Changing a nanobody against a Rieske domain-containing protein

The target was a Rieske domain-containing protein from unclassified candidate division NC10.

Target sequence: MARLVKVGDINELTPGQGKLVQVDGQDIALFNVNGTYYAMGAVCPHEEGPLHEGEVDGDTIICPWHSYDFNVKTGECSVDSELRVTTYVVKTEGKDLLIEVA

Starting nanobody, numbered sequentially along the chain: QLQLVESGGGLVQPGGSLRLSCEASGFTISLRDMGWYRQAPGKQRELVAYIDTDGDTDYADSVKGRFTISRDNAKNTVYLQMNSLRPEDTAIYYCAKVHGRGGEEGLAYWGKGTPVTVSS

Folding the sequences together gives this model.
């Protein structure tokens, strides 16, 4: 059964902004991409760069360390099929942002 | 979806010129290192020209002084101006979104390629 964990408020995350949260001891990056919220693991799989600090460009997040980019919907890296991050379902309830975890 | 579409290739005589274009969609070219690679029959794909996010460029020794990489950020398009073409420039030319400085082989997102043939 999936459970929902509150991770913030929609007013805390403006379009193009990323934010770091922790759920069950996991670092998760939240992003507002043109009014739609996405979540992915916050640790870049290349050399552990902080994805929550990455630049949002369309549907991609650009890691600030070595510029690998990851699709917010799939977690996939366009230039290296062996690099991916876990993605999470984000839901809103009123102003609350929630992440669905197993 | 990410897409790179090359155009401008074709048949040209030695000494001639061609301008290749690479229109990108799904990402912003000025936020990425971009490059042109080429692959001749029986050879490995090699870097031809590279432009980084700051607009700094680099070239393979074999094309230096003859080829110029540039970009038009408003059109999200990268160009390769190829002058003084030689038969050894014959190859399929690929636009690439590259990872890292110098565009390491195998760490790139590739276009479909545009063939260039230089012969009399």
């Amino acid at each position: 059964m999936a459970r929902l964990v509150k991770v913030g408020d929609i007013n805390e995350l403006t379009p193009g902004q990323g934010k770091l949260v922790q759920v069950d001891g996991q670092d998760i990056a939240l992003f507002n991409v043109n009014g739609t919220y996405y979540a992915m693991g916050a640790v870049c799989p290349h050399e552990e760069g902080p994805l929550h600090e990455g630049e949002v460009d369309g549907d991609t997040i650009i890691c600030p360390w070595h510029s690998y980019d990851f699709n917010v919907k799939t977690g996939e890296c366009s230039v290296d099929s062996e690099l991916r991050v876990t993605t999470y379902v984000v839901k809103t309830e009123g102003k609350d942002l929630l992440i669905e975890v197993a | 979806q990410l897409q790179l579409v090359e155009s401008g290739g074709g048949l040209v005589q030695p000494g001639g010129s061609l301008r290749l274009s690479c229109e990108a969609s799904g990402f912003t070219i000025s936020l990425r290192d971009m490059g042109w690679y080429r692959q001749a029959p029986g050879k490995q794909r090699e870097l031809v020209a590279y432009i980084d996010t700051d607009g700094d460029t680099d070239y393979a020794d074999s094309v230096k002084g003859r080829f110029t990489i540039s970009r038009d950020n408003a059109k999200n398009t990268v160009y390769l101006q190829m002058n003084s073409l030689r038969p050894e420039d014959t190859a399929i030319y690929y636009c690439a979104k590259v990872h890292g400085r110098g565009g390491e082989e195998g760490l790139a997102y590739w276009g479909k390629g545009t063939p260039v043939t230089v012969s009399s």

All structures and binding effects described here were computed, not measured.

1. Binding of the nanobody to the target, given L31N, was predicted to drop sharply. In CDR1, L31 had rested against target E55, D57 and I62, whereas the variant could not be placed reliably on the target. Asparagine is similar to leucine in size but polar, so the loss of nonpolar packing was a likely cause. The starting sequence remained the working design.

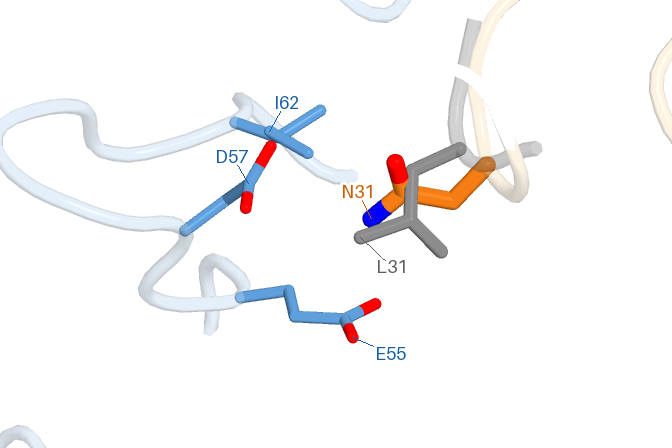
L31N is overlaid on the earlier pose, with the old side chain gray, the new one orange and target E55, D57 and I62 blue. Only one of the repeated predictions is pictured each time, with dashes for its possible hydrogen bonds; the text goes by what most predictions agree on, which may be fewer bonds.

2. With T28I, K97H and L107Y in place, predicted binding fell steeply, and no dependable pose emerged. Binder T28 had hydrogen-bonded to target D57, binder K97 had formed a salt bridge with target D69 and a hydrogen bond with target S78, and binder L107 had only grazed the surface. Isoleucine lacks a hydroxyl and histidine is short and mostly uncharged, so lost polar contacts were plausible, although no single change could be blamed.

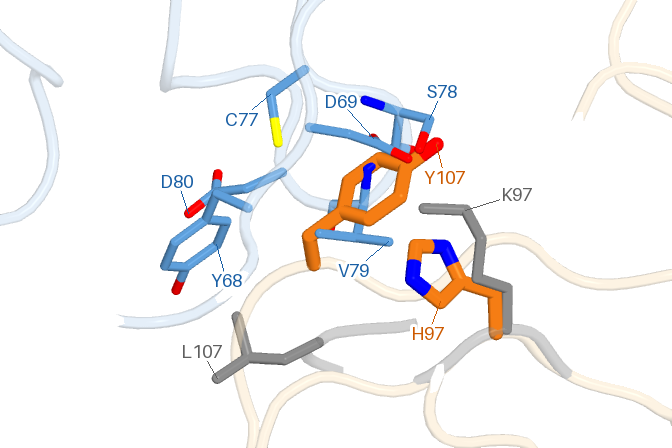
L107Y and K97H are overlaid on the earlier pose near target Y68, D69, S78, V79 and D80.

3. Comparing F27N and L107I with the working design gave the working design a large advantage in predicted binding. Binder F27 had brushed target D57, and binder L107 had brushed target Y68, V79 and D80. Such faint contacts did not explain why the variant lacked a credible pose, though F27 may have supported the shape of CDR1.

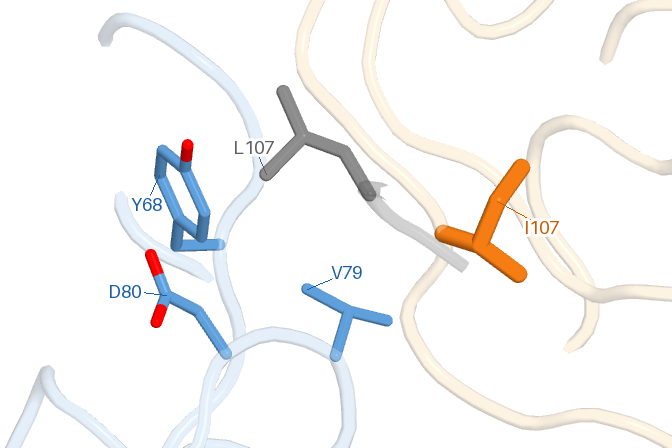
L107I is superimposed on the earlier pose beside target Y68, V79 and D80.

4. Once L31N and L107F were made, the binder was expected to grip the target far more loosely than the working design did. Its placement became uncertain, and it again lacked the leucine that had lain against target E55, D57 and I62. Because L31N alone had been enough for a large loss, the variant revealed little about phenylalanine at binder position 107.

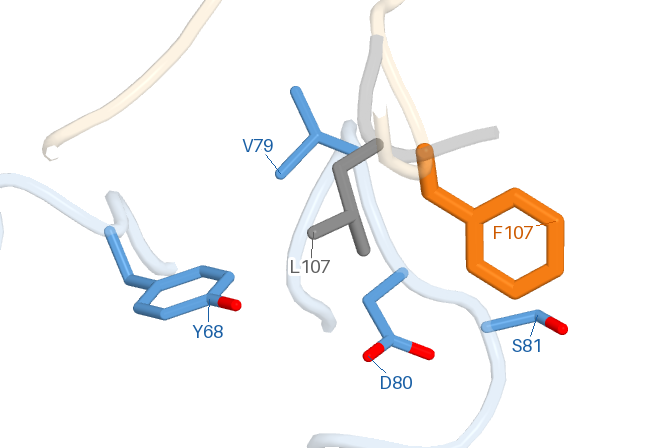
L107F is overlaid on the earlier pose near target Y68, V79, D80 and S81.

5. In silico, A108P greatly lowered predicted affinity for the target. A108, in CDR3, had made only glancing contact with target V79, too little to account for the absence of a reliable pose. Proline restricts the backbone and removes its amide hydrogen, so the change may have disturbed the shape of the loop.

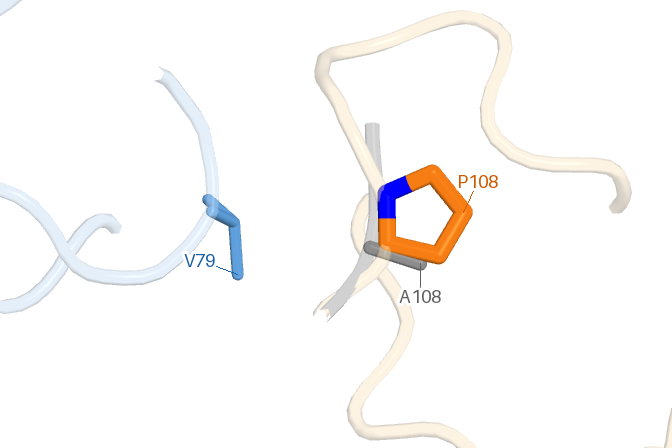
A108P is superimposed on the earlier pose next to target V79.

6. The K97I variant showed greatly diminished binding in the model, with no trustworthy pose. Isoleucine could replace neither the lysine's salt bridge to target D69 nor its hydrogen bond to target S78. Since this change came alone, it suggested that this acidic, polar spot needed a long, positively charged side chain from CDR3.

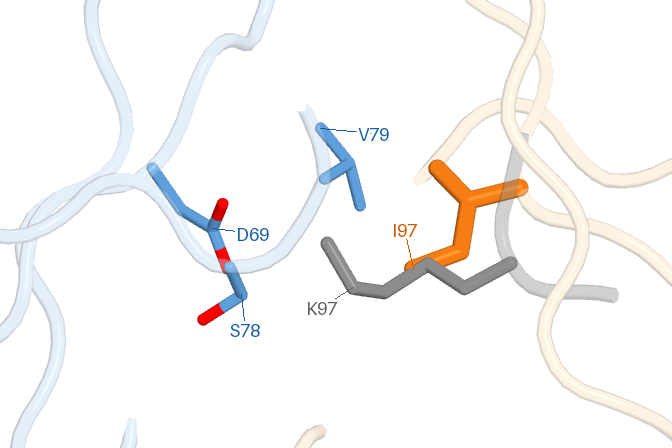
K97I is shown with target D69, S78 and V79.

7. Predicted binding, given T28N, H99Y and Y109W, dropped a long way. Binder T28 had hydrogen-bonded to target D57, and binder Y109 had skimmed target S78 and V79. Binder H99 had lain against target H66 and Y68 while hydrogen-bonding to the H66 backbone. The larger rings may have crowded the CDR3 side of the interface, but the changes were not separated and no convincing pose showed their effects.

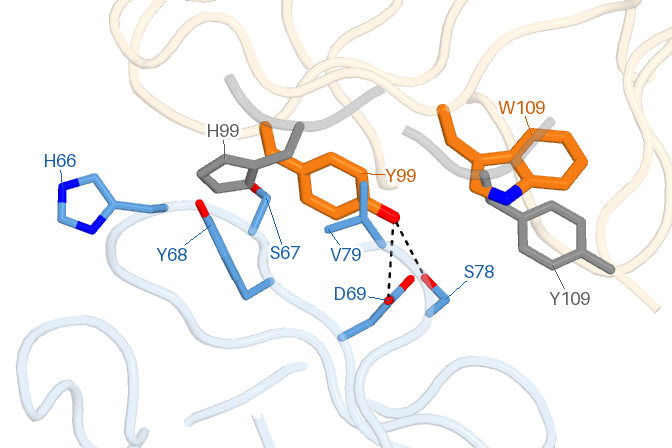
H99Y and Y109W are shown with target H66, S67, Y68, D69, S78 and V79.

8. With R32H in place, computed binding fell sharply, and the binder's position became uncertain. R32, in CDR1, had formed salt bridges with target D57 and D69, hydrogen-bonded to target T60 and leaned on target I62. Arginine's long stem and broad charged tip can serve all these partners at once, and histidine probably lacked both the reach and the charge.

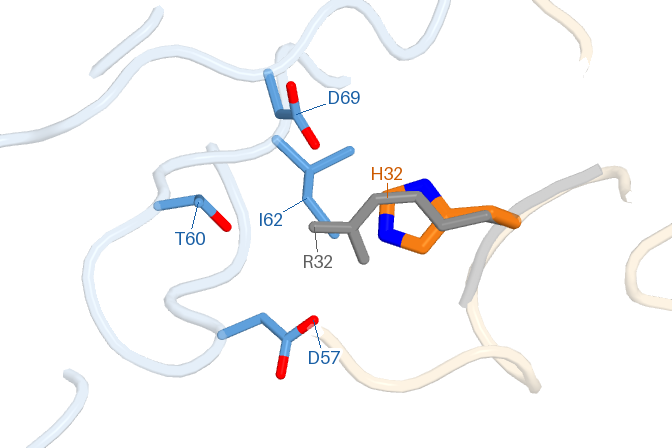
R32H is overlaid on the earlier pose among target D57, T60, I62 and D69.

9. Setting R32M and G106Y against the working design left the variant far behind in predicted binding, without a dependable pose. Methionine might have preserved packing against target I62, but it offered no charge to target D57 or D69. Binder G106 had made no lasting contact. Loss of the arginine was the likelier cause, given R32H, although the new tyrosine could also have strained CDR3.

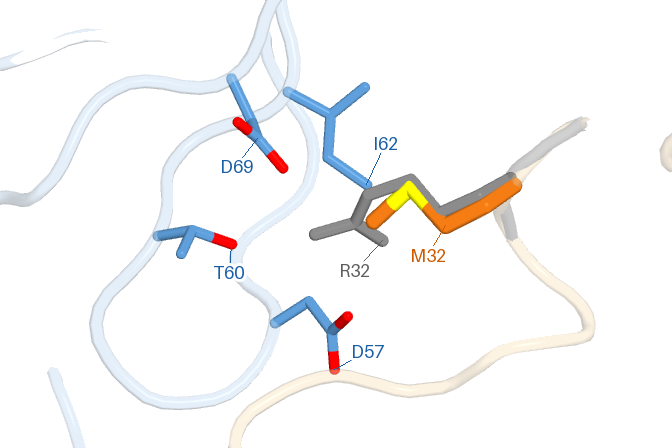
R32M is superimposed on the earlier pose among target D57, T60, I62 and D69.

10. Once T28N and H99V were made, the binder was predicted to grip about as tightly as the working design. Binder N28 kept the hydrogen bonding to target D57 and added packing there. Binder V99 gave up the histidine's contacts with target H66 and instead sat against target S67, Y68 and V79. Position 28 thus seemed to accept another small polar residue, and position 99 a compact branched one. Neither change was kept, so the working design was still the starting sequence.

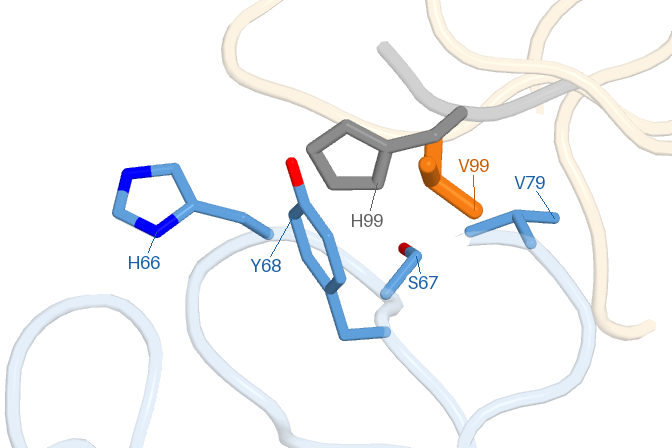
H99V is shown with target H66, S67, Y68 and V79.

11. In silico, G100D, L107N and Y109F raised predicted affinity. Binder F109 settled against target S78, which the tyrosine had only skimmed, and the unchanged binder A108 gained a backbone-to-backbone hydrogen bond with target V79. Binder D100, like the glycine, made no persistent contact, while binder N107 merely brushed target Y68, V79 and D80, as the leucine had. The end of CDR3 may have seated more closely, though no one change could be credited. All three entered the working design.

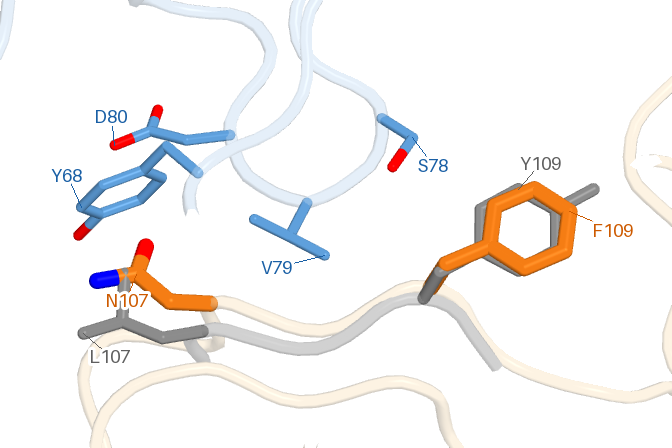
L107N and Y109F are shown with target Y68, S78, V79 and D80.

12. The H99T variant showed enhanced binding in the model. In the working design, binder H99 had hydrogen-bonded to the backbone of target H66 and to target Y68, and had packed against the latter. Threonine kept only the packing, and the bond from binder A108 to target V79 also disappeared. The contacts therefore did not explain the gain, although a compact side chain may have fitted more easily, consistent with the earlier tolerance of valine. H99T was carried forward.

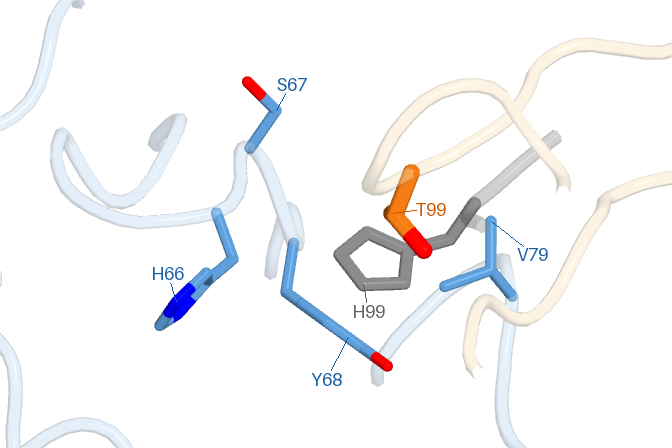
H99T is shown with target H66, S67, Y68 and V79.

13. Binding, given R32Y, T99A and D100G, was predicted to drop steeply, and the variant had no reliable placement. Tyrosine could not reproduce the arginine's salt bridges to target D57 and D69. The other changes trimmed binder T99, which had rested on target Y68, and binder D100, which by now lay against target H66. Any of these losses could have mattered, but the result matched the earlier replacements of R32. The changes were discarded.

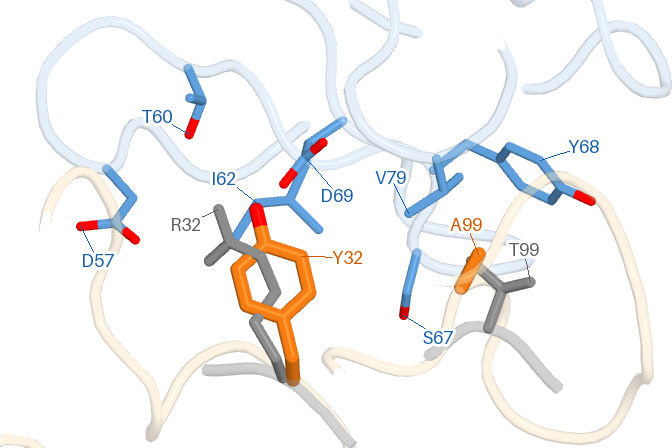
R32Y and T99A are overlaid on the earlier pose near target D57, T60, I62, Y68 and D69.

14. Comparing D58E with the working design gave a tie in predicted binding. Binder position 58 lay in CDR2, and neither aspartate nor glutamate made sustained contact with the target. Lengthening a side chain away from the interface while keeping its charge presumably altered little, and the working design retained its aspartate.

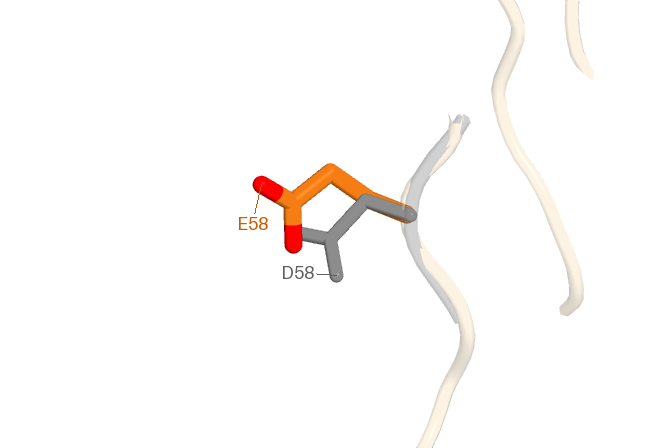
Binder change D58E is shown with no target residue close enough to be drawn.

15. Once N107M and A108V were made, the binder was expected to grip more loosely than the working design. Binder M107 packed against target Y68 and V79, which the asparagine had only brushed, while binder V108 touched target V79 as lightly as alanine had. The added packing did not explain the decline, but the extra bulk may have suited this stretch of CDR3 poorly. Neither change was kept.

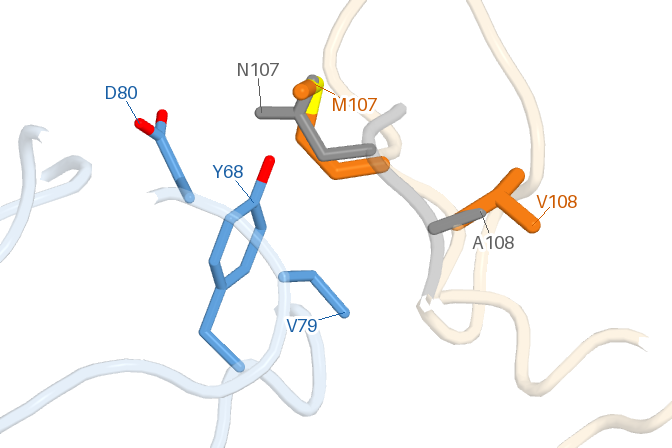
N107M and A108V are shown with target Y68, V79 and D80.

16. In silico, L31F and A108S greatly lowered predicted affinity and left no credible pose. Binder L31 had fitted against target E55, D57 and I62, whereas binder A108 had scarcely met target V79. Phenylalanine is nonpolar but larger and stiffer than leucine, so shape may have mattered at position 31 as well as polarity. A contribution from the serine could not be excluded, and both changes were dropped.

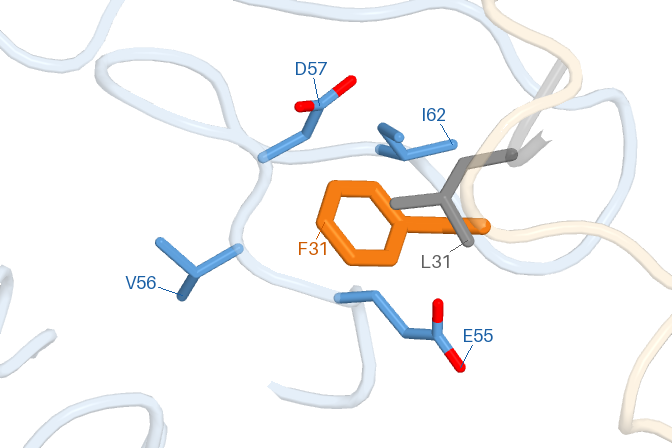
L31F is shown with target E55, V56, D57 and I62.

17. The variant carrying D33L and R101S showed enhanced predicted binding. Neither original residue had held a steady contact. Binder S101, in CDR3, now hydrogen-bonded to target Y68 and packed against it, while binder L33, in CDR1, grazed target S67. Binder D100 also gained a backbone-to-backbone hydrogen bond with target H66, although binder L31 lost its packing on target I62. The small serine may have let CDR3 approach more closely, and removing the aspartate may have eased repulsion from an acidic surface, but the effects were not separated. Both changes were kept.

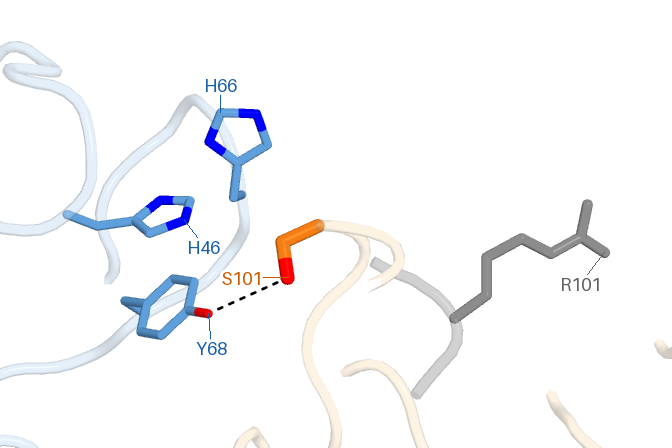
R101S is shown with the old binder overlaid on the new pose, near target H46, H66 and Y68.

The best design combined D33L, H99T, G100D, R101S, L107N and Y109F. It was predicted to bind far better than the starting nanobody, with moderate confidence in the modelled interface.

Final sequence: QLQLVESGGGLVQPGGSLRLSCEASGFTISLRLMGWYRQAPGKQRELVAYIDTDGDTDYADSVKGRFTISRDNAKNTVYLQMNSLRPEDTAIYYCAKVTDSGGEEGNAFWGKGTPVTVSS

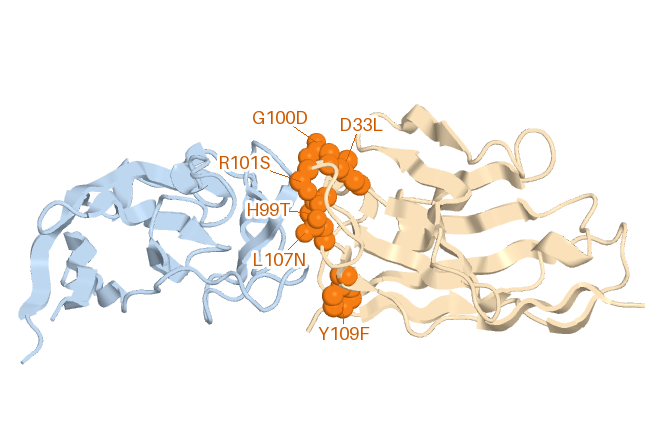
The whole final complex is shown with the target pale blue, the binder pale orange and the side chains that differ from the start as orange spheres.

The predictions favored a binder that met the target's acidic strand residues with long, positively charged side chains: R32 for target D57 and D69, and K97 for target D69 and the neighbouring S78. Beside these anchors, they favored a small hydrogen-bonding residue at binder position 28 for target D57, and leucine at binder position 31 against target E55 and D57.

Around target H66, Y68 and V79, the predictions favored compact, polar CDR3 residues. In the final model, binder T99 rested on target Y68 and V79, binder D100 paired its backbone with that of target H66, and binder S101 and N107 hydrogen-bonded to target Y68. Binder F109 added packing on target S78. Of these, only T99 was tested alone. The clearest things to avoid in the binder were loss of the charge at 32 or 97, asparagine at 31 and proline at 108. Added bulk at 31, 99 or 107 to 109 also accompanied weaker predicted binding, though always alongside other changes.